# Designing a minibinder against ribosomal protein S3AE

An arginine projected from a helix of the target, ribosomal protein S3AE from Pseudomonadota, and met both a loop and a helix of the starting 88-residue minibinder. Arginine offers a partner two kinds of surface: a charged tip that donates hydrogen bonds and a nonpolar stem to rest against. Nothing here was measured at the bench, and every structure and outcome came from a structure prediction model.

Target sequence: MNSTALRQSCPPGTCDCDRDRLLDDPSADARILRLTLHEERRLIERLENVASLQELEHLQQRMAEQLGIGLAIGPGIEEIRVIRGIGMAFAPQPGLCRKTRKTIPAAIRRCMKQHPEVAYALLNSQDLLRDA

Starting binder sequence: SEELVRRGYALLRDFIENGGDPDEVLARIEEILRSPELTDALLRRLLREAFGAFDGEPGKFSPRQQNEAVRLAHRIERLAAEIRRRAQ

Folding the sequences together gives this model.
Amino acid sequence: MNSTALRQSCPPGTCDCDRDRLLDDPSADARILRLTLHEERRLIERLENVASLQELEHLQQRMAEQLGIGLAIGPGIEEIRVIRGIGMAFAPQPGLCRKTRKTIPAAIRRCMKQHPEVAYALLNSQDLLRDA
Amino acid sequence: SEELVRRGYALLRDFIENGGDPDEVLARIEEILRSPELTDALLRRLLREAFGAFDGEPGKFSPRQQNEAVRLAHRIERLAAEIRRRAQ
């Protein structure tokens, strides 16, 4: 019976994540394995219920610090399109499942549809930085 | 029992928060894992609660400490699986 402490590998052929490879390499960053199915549901719920840019940036920072997930969000990023010219891109990370790479951006997209002011705040912050 | 879960939680959280020797932690947790009162459901709850990623303490622990905790969790899961297999 599988424990819920660490993320289990995806079924064969559905993803290239490999928890055993991460755990066998003592130098590898295995923090992504904390993202169990339960913890992923919690993360997705938090992301889709974000109502401010500050909340989004806070969760973005927590994903990087606690899970090692580097997610860039901003105008002109074309890897994953969101809304109003805003896009997202993941930094390379062993063990980050393909499904998770789809569900995180989908949650943020829903957030920006429900709270368009988050998208506008993001665009305004980038314009101010570019003008400086 | 709930006392076993509480003892296990305290032991694991102390390691996660304060560090220590993972071999010593593993030896101490083994006693709890061998208890017939610790069901698979209680073990799953213990591990989920002790090692949860979004428990409200972001930035308190370094990436190294968090990675060490993941590796300890893995060792505990292997030990628990071995104990359960031998009991069958």

That arginine was target R34. Around it, binder helix 3 lay along the target's N-terminal segment, the following loop reached target L43, R62 and L67, and helix 4 crossed target L6 and the stretch from L22 to R31. Each mutant was built from the best design so far and compared with it.

## Helices 3 and 4 and the loop between them

The first mutant, L to E at position 47, came out behind in the prediction. Binder L47 had rested against target A5, whereas with E47 the model could not place the binder reliably. A carboxylate was probably costly to bury beside a nonpolar methyl group.

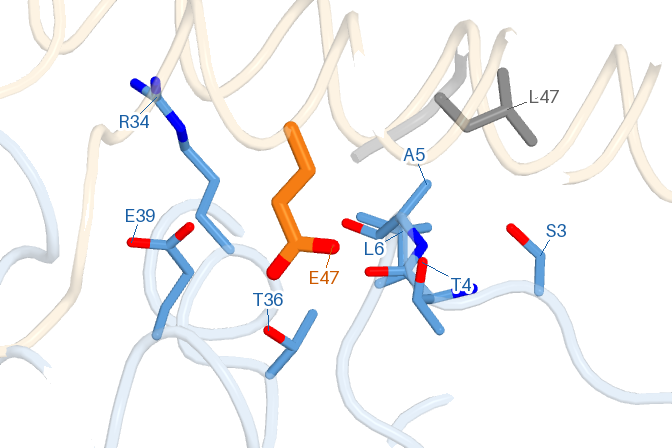
L to E at position 47, overlaid on the earlier pose, with the old side chain gray, the new one orange and target residues, including A5, L6 and R34, blue. Dashes in these pictures mark polar contacts in a single prediction; some don't hold up in repeat predictions, and the text doesn't count them.

Combining A to L at position 53, N to E at position 67 and E to F at position 77 brought a large predicted loss. Binder A53 had touched target R34, N67 had hydrogen bonded to the backbone of target A28 and A30, and E77 had formed a salt bridge with target R19. No dependable pose emerged, and the edits' separate effects could not be told apart.

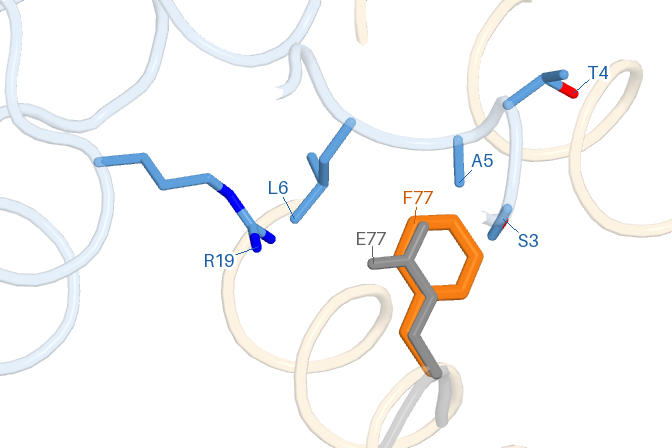
E to F at position 77, overlaid on the earlier pose near target A5, L6 and R19.

Q to R at position 66 was predicted to be neutral and was not kept. Binder Q66 had hydrogen bonded to target R34, and the arginine instead put a like charge near it. The binder shifted and its R75 met target L23, perhaps offsetting the repulsion.

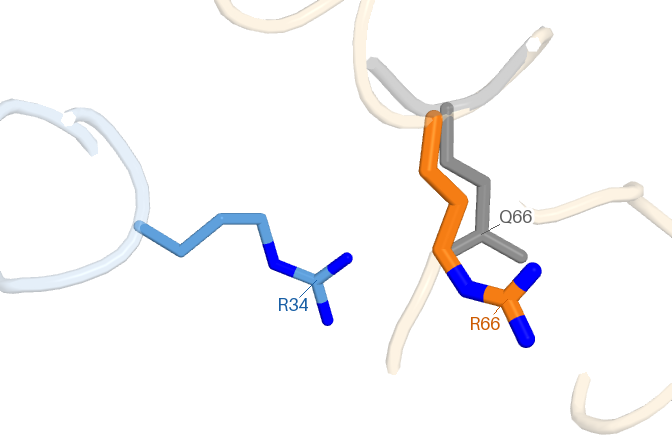
Q to R at position 66 beside target R34, with the old binder overlaid on the new pose.

A mutant with L to A at position 11, G to P at position 59 and K to T at position 60 came out ahead in the prediction and became the best design so far. Positions 11 and 60 had no lasting target contact before or after, while position 59 went from grazing target E65 to grazing target R34 and Q66. Elsewhere, binder R44, F54 and N67 gained contacts with target T4, Q66 and D29, respectively. Proline may have stiffened the loop, but no edit was tested alone.

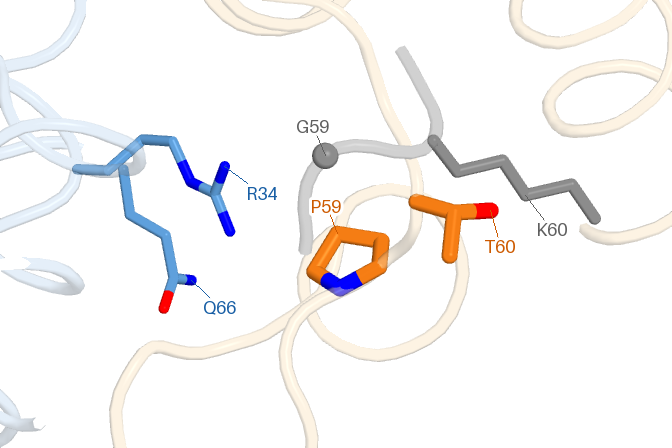
G to P at position 59 and K to T at position 60 near target R34 and Q66, with the old binder overlaid on the new pose.

With F to V at position 54, the binder was predicted to bind more weakly. The ring had nestled among target L43, R62, M63, Q66 and L67. Valine kept L67 and otherwise met target R34 and E39, suggesting that it was too short to fill this largely nonpolar pocket.

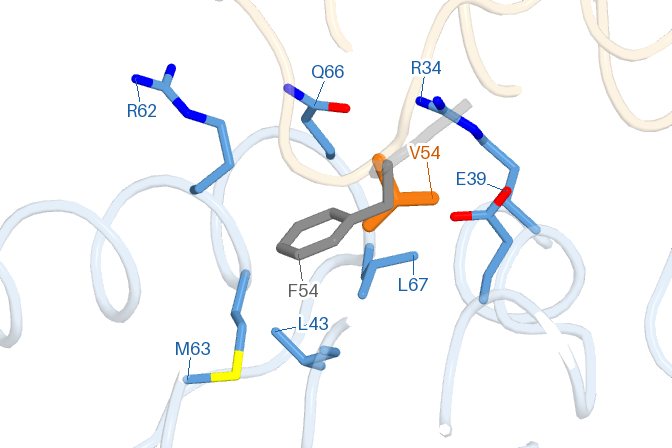
F to V at position 54, with target L43, R62, M63, Q66 and L67.

F to E at position 51 was predicted to be strongly deleterious. Binder F51 had made a backbone hydrogen bond with target R34, and the mutant had no trustworthy placement. A backbone bond alone did not explain this, though the end of helix 3 may have needed a nonpolar side chain.

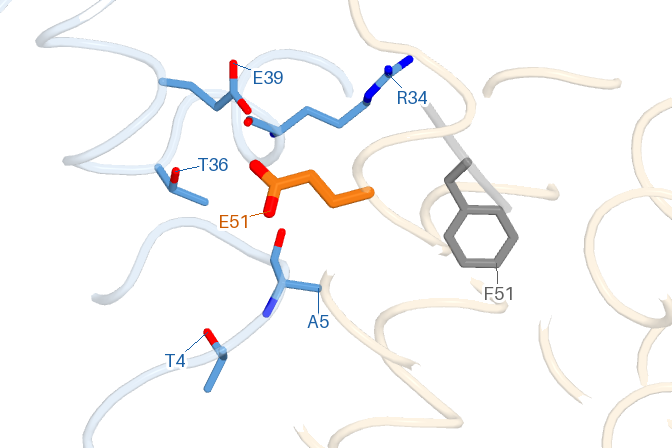
F to E at position 51, overlaid on the earlier pose near target R34, T36 and E39.

R to Q at position 44 gave a predicted gain and was carried forward. Binder R44 had touched target S3 and T4 and hydrogen bonded to the S3 backbone. Q44 stayed against T4 but bonded to the backbone of target A5, while binder R48 took over the bond to S3. The shorter, neutral side chain may have made room for that neighbouring arginine.

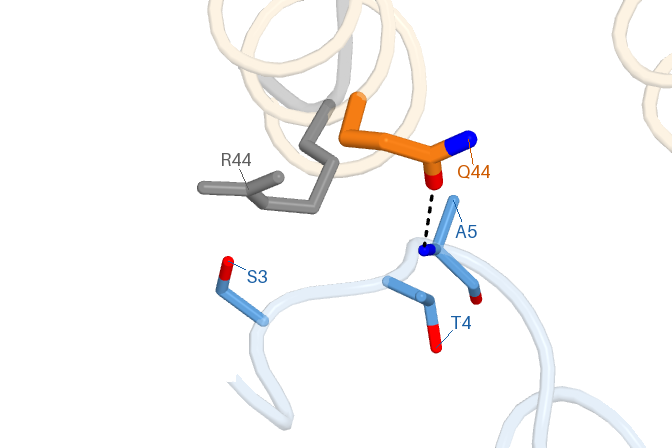
R to Q at position 44 beside target S3, T4 and A5.

## Behind the contact surface

L to A at position 79 made no real difference in the prediction and was set aside. Neither residue at this helix 4 position held a contact with the target, so the extra bulk seemed unimportant to the interface.

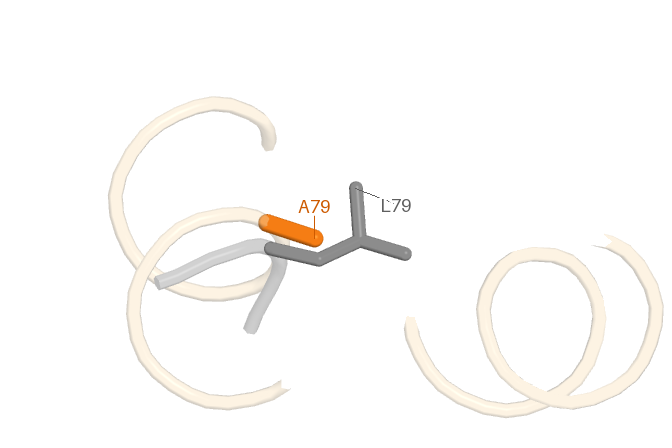
L to A at position 79, with no target residue near enough to draw.

The mutant with E to D at position 2 came out level in the prediction, leaving the best design so far unchanged. The edit preserved a negative charge on helix 1, where neither side chain engaged the target. A new contact between binder D55 and target R42 brought no evident benefit.

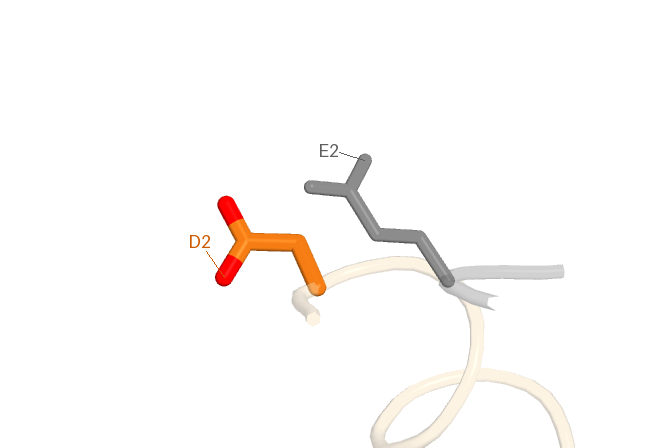
E to D at position 2, with the old binder overlaid on the new pose and no target residue nearby.

## Helix 4 and the target loop from D25 to A30

Together, F to R at position 51, P to K at position 63 and R to M at position 71 fell far behind in the prediction. Binder R51 gained a salt bridge with target E39, but K63 put a positive charge near target R31, where proline had simply rested. Binder R71 had hydrogen bonded to the backbone of target L22, L23, D25 and A28, whereas M71 only leaned on L23. Losing those bonds was a plausible cause, although any of the edits could have contributed.

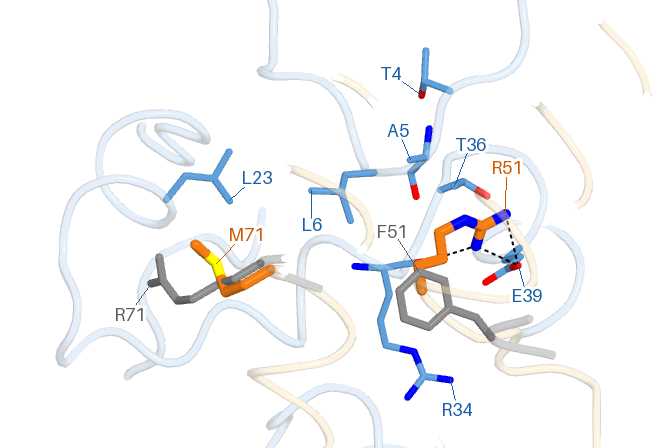
R to M at position 71 and F to R at position 51, with target A5, L23, R34 and E39.

R to W at position 71 made the design far less likely to bind, by the model. Tryptophan kept the contact with target P26 but none of the backbone hydrogen bonds. Arginine can donate to several carbonyl oxygens at once, a role that apparently neither tryptophan nor methionine could fill.

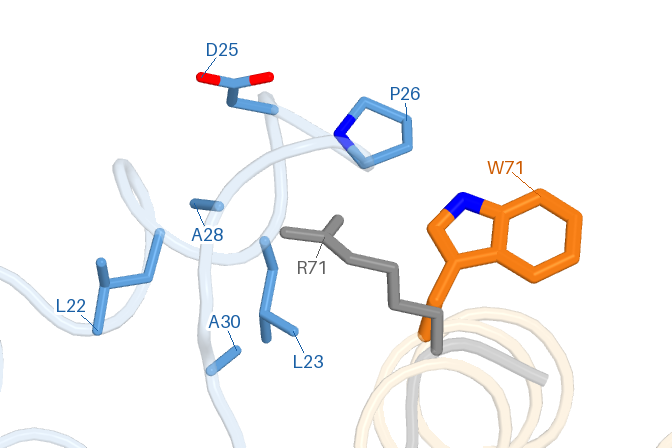
R to W at position 71 among target L22, L23, D25, P26 and A28.

For N to W at position 67, the predicted loss was large. Binder N67 had bonded to the backbone of target A28 and A30 while fitting against D29 and R31. With tryptophan the model settled on no clear arrangement, probably because the bulky ring could not copy the small amide's close fit.

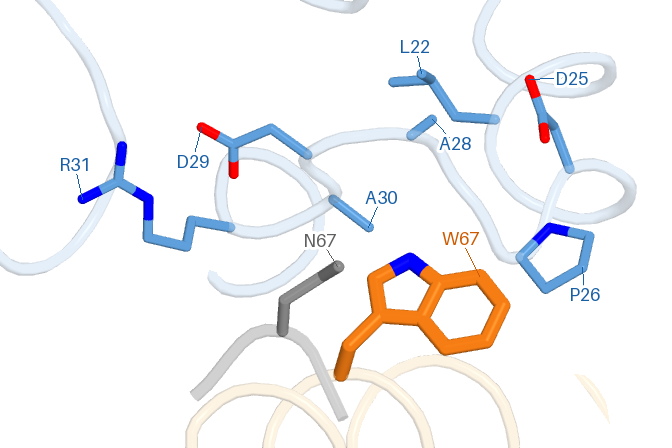
N to W at position 67 near target A28, D29, A30 and R31.

E to A at position 68 was predicted to be beneficial and joined the best design so far. Neither residue made a persistent target contact. On helix 3, however, binder L43 now met target A5 and L47 met target L6 and R34, while binder Q44 and R48 lost their hydrogen bonds to the target's N-terminal backbone. The effect seemed indirect, perhaps reflecting alanine's preference for helices or the removal of a charge.

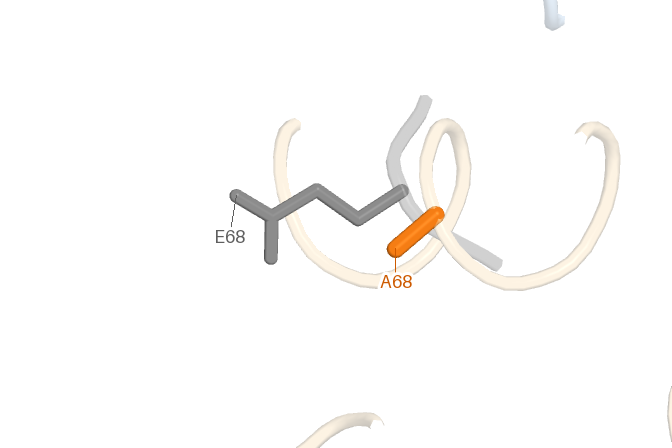
E to A at position 68, with no target residue within drawing range.

## The binder loop and its flanking helices

G to K at position 56 left the binder predicted to bind much more weakly. The glycine had made a backbone hydrogen bond with target R62, which lysine merely brushed. Binder D55 ended up near the like charge of target E39, and the recently gained contacts of binder L43 and L47 disappeared. The loop may have needed a backbone shape that glycine adopts most easily.

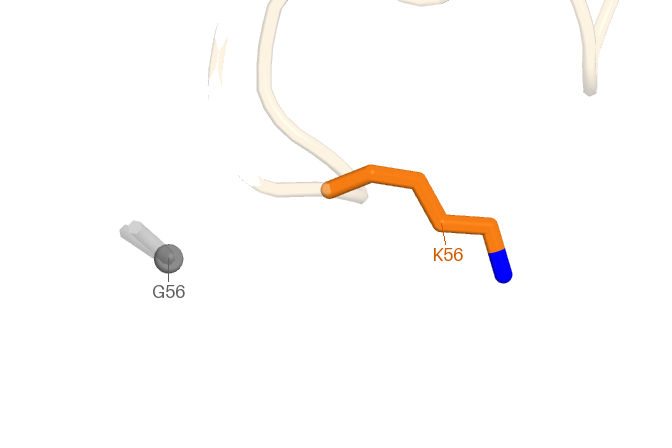
G to K at position 56, with the old binder overlaid on the new pose and no target residue close enough to show.

A mutant carrying F to R at position 51, Q to F at position 66 and V to A at position 70 was predicted to be strongly deleterious. Binder F51 had lain against target R31 and R34, binder Q66 had hydrogen bonded to target R31, and V70 had covered target L6 and A30. The model found no convincing pose. An aromatic face, an amide and some nonpolar bulk had been replaced together, so no single edit could be blamed.

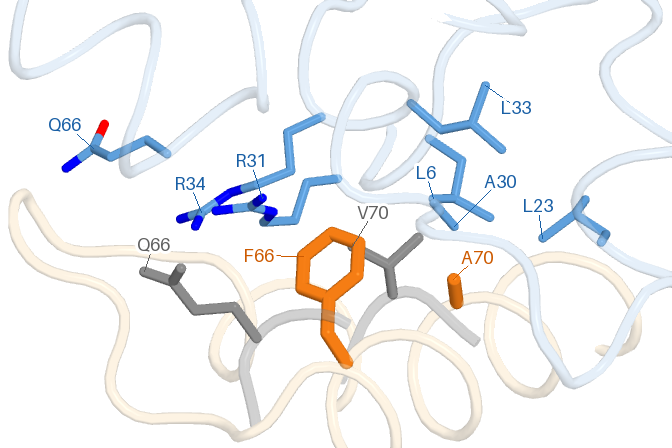
Q to F at position 66 and V to A at position 70, overlaid on the earlier pose near target L6, A30, R31 and R34.

F to S at position 54 came out behind in the prediction. The ring had filled the pocket formed by target L43, L59, R62, M63, Q66 and L67, while serine only skimmed target E39 and R42 and the binder shifted. As with valine, a smaller side chain seemed unable to anchor the loop there.

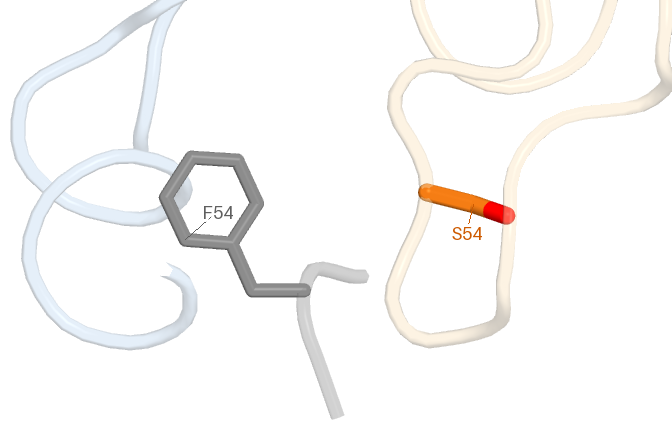
F to S at position 54, with the old binder overlaid on the new pose and no target residue near enough to appear.

## The whole interface

The best design overall carried L to A at position 11, R to Q at position 44, G to P at position 59, K to T at position 60 and E to A at position 68. It came out far ahead of the start in the prediction, with a confidently modelled interface.

Final binder sequence: SEELVRRGYAALRDFIENGGDPDEVLARIEEILRSPELTDALLQRLLREAFGAFDGEPPTFSPRQQNAAVRLAHRIERLAAEIRRRAQ

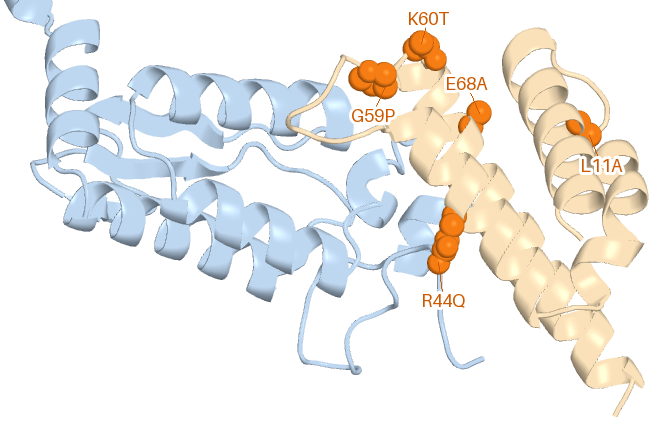
The final complex, with the target pale blue, the binder pale orange and side chains that differ from the start as orange spheres.

None of the retained edits held a steady target contact in the final model, so they probably helped by adjusting how other residues were presented. In that model, binder L43, L47, V70 and A73 covered the nonpolar patch at target A5 and L6, F51 lay against target R31 and R34, and D55 paired with target R46.

The predictions favored a large aromatic residue at binder position 54 for the pocket around target M63 and L67, glycine at 56, and nonpolar side chains at 47 and 51. On helix 4 they favored hydrogen bond donors matched to the target's exposed backbone from L22 to A30: a compact asparagine at 67 and an arginine at 71. They argued against glutamate at 47 or 51, small side chains at 54, lysine at 56, and tryptophan in place of the donors at 67 or 71.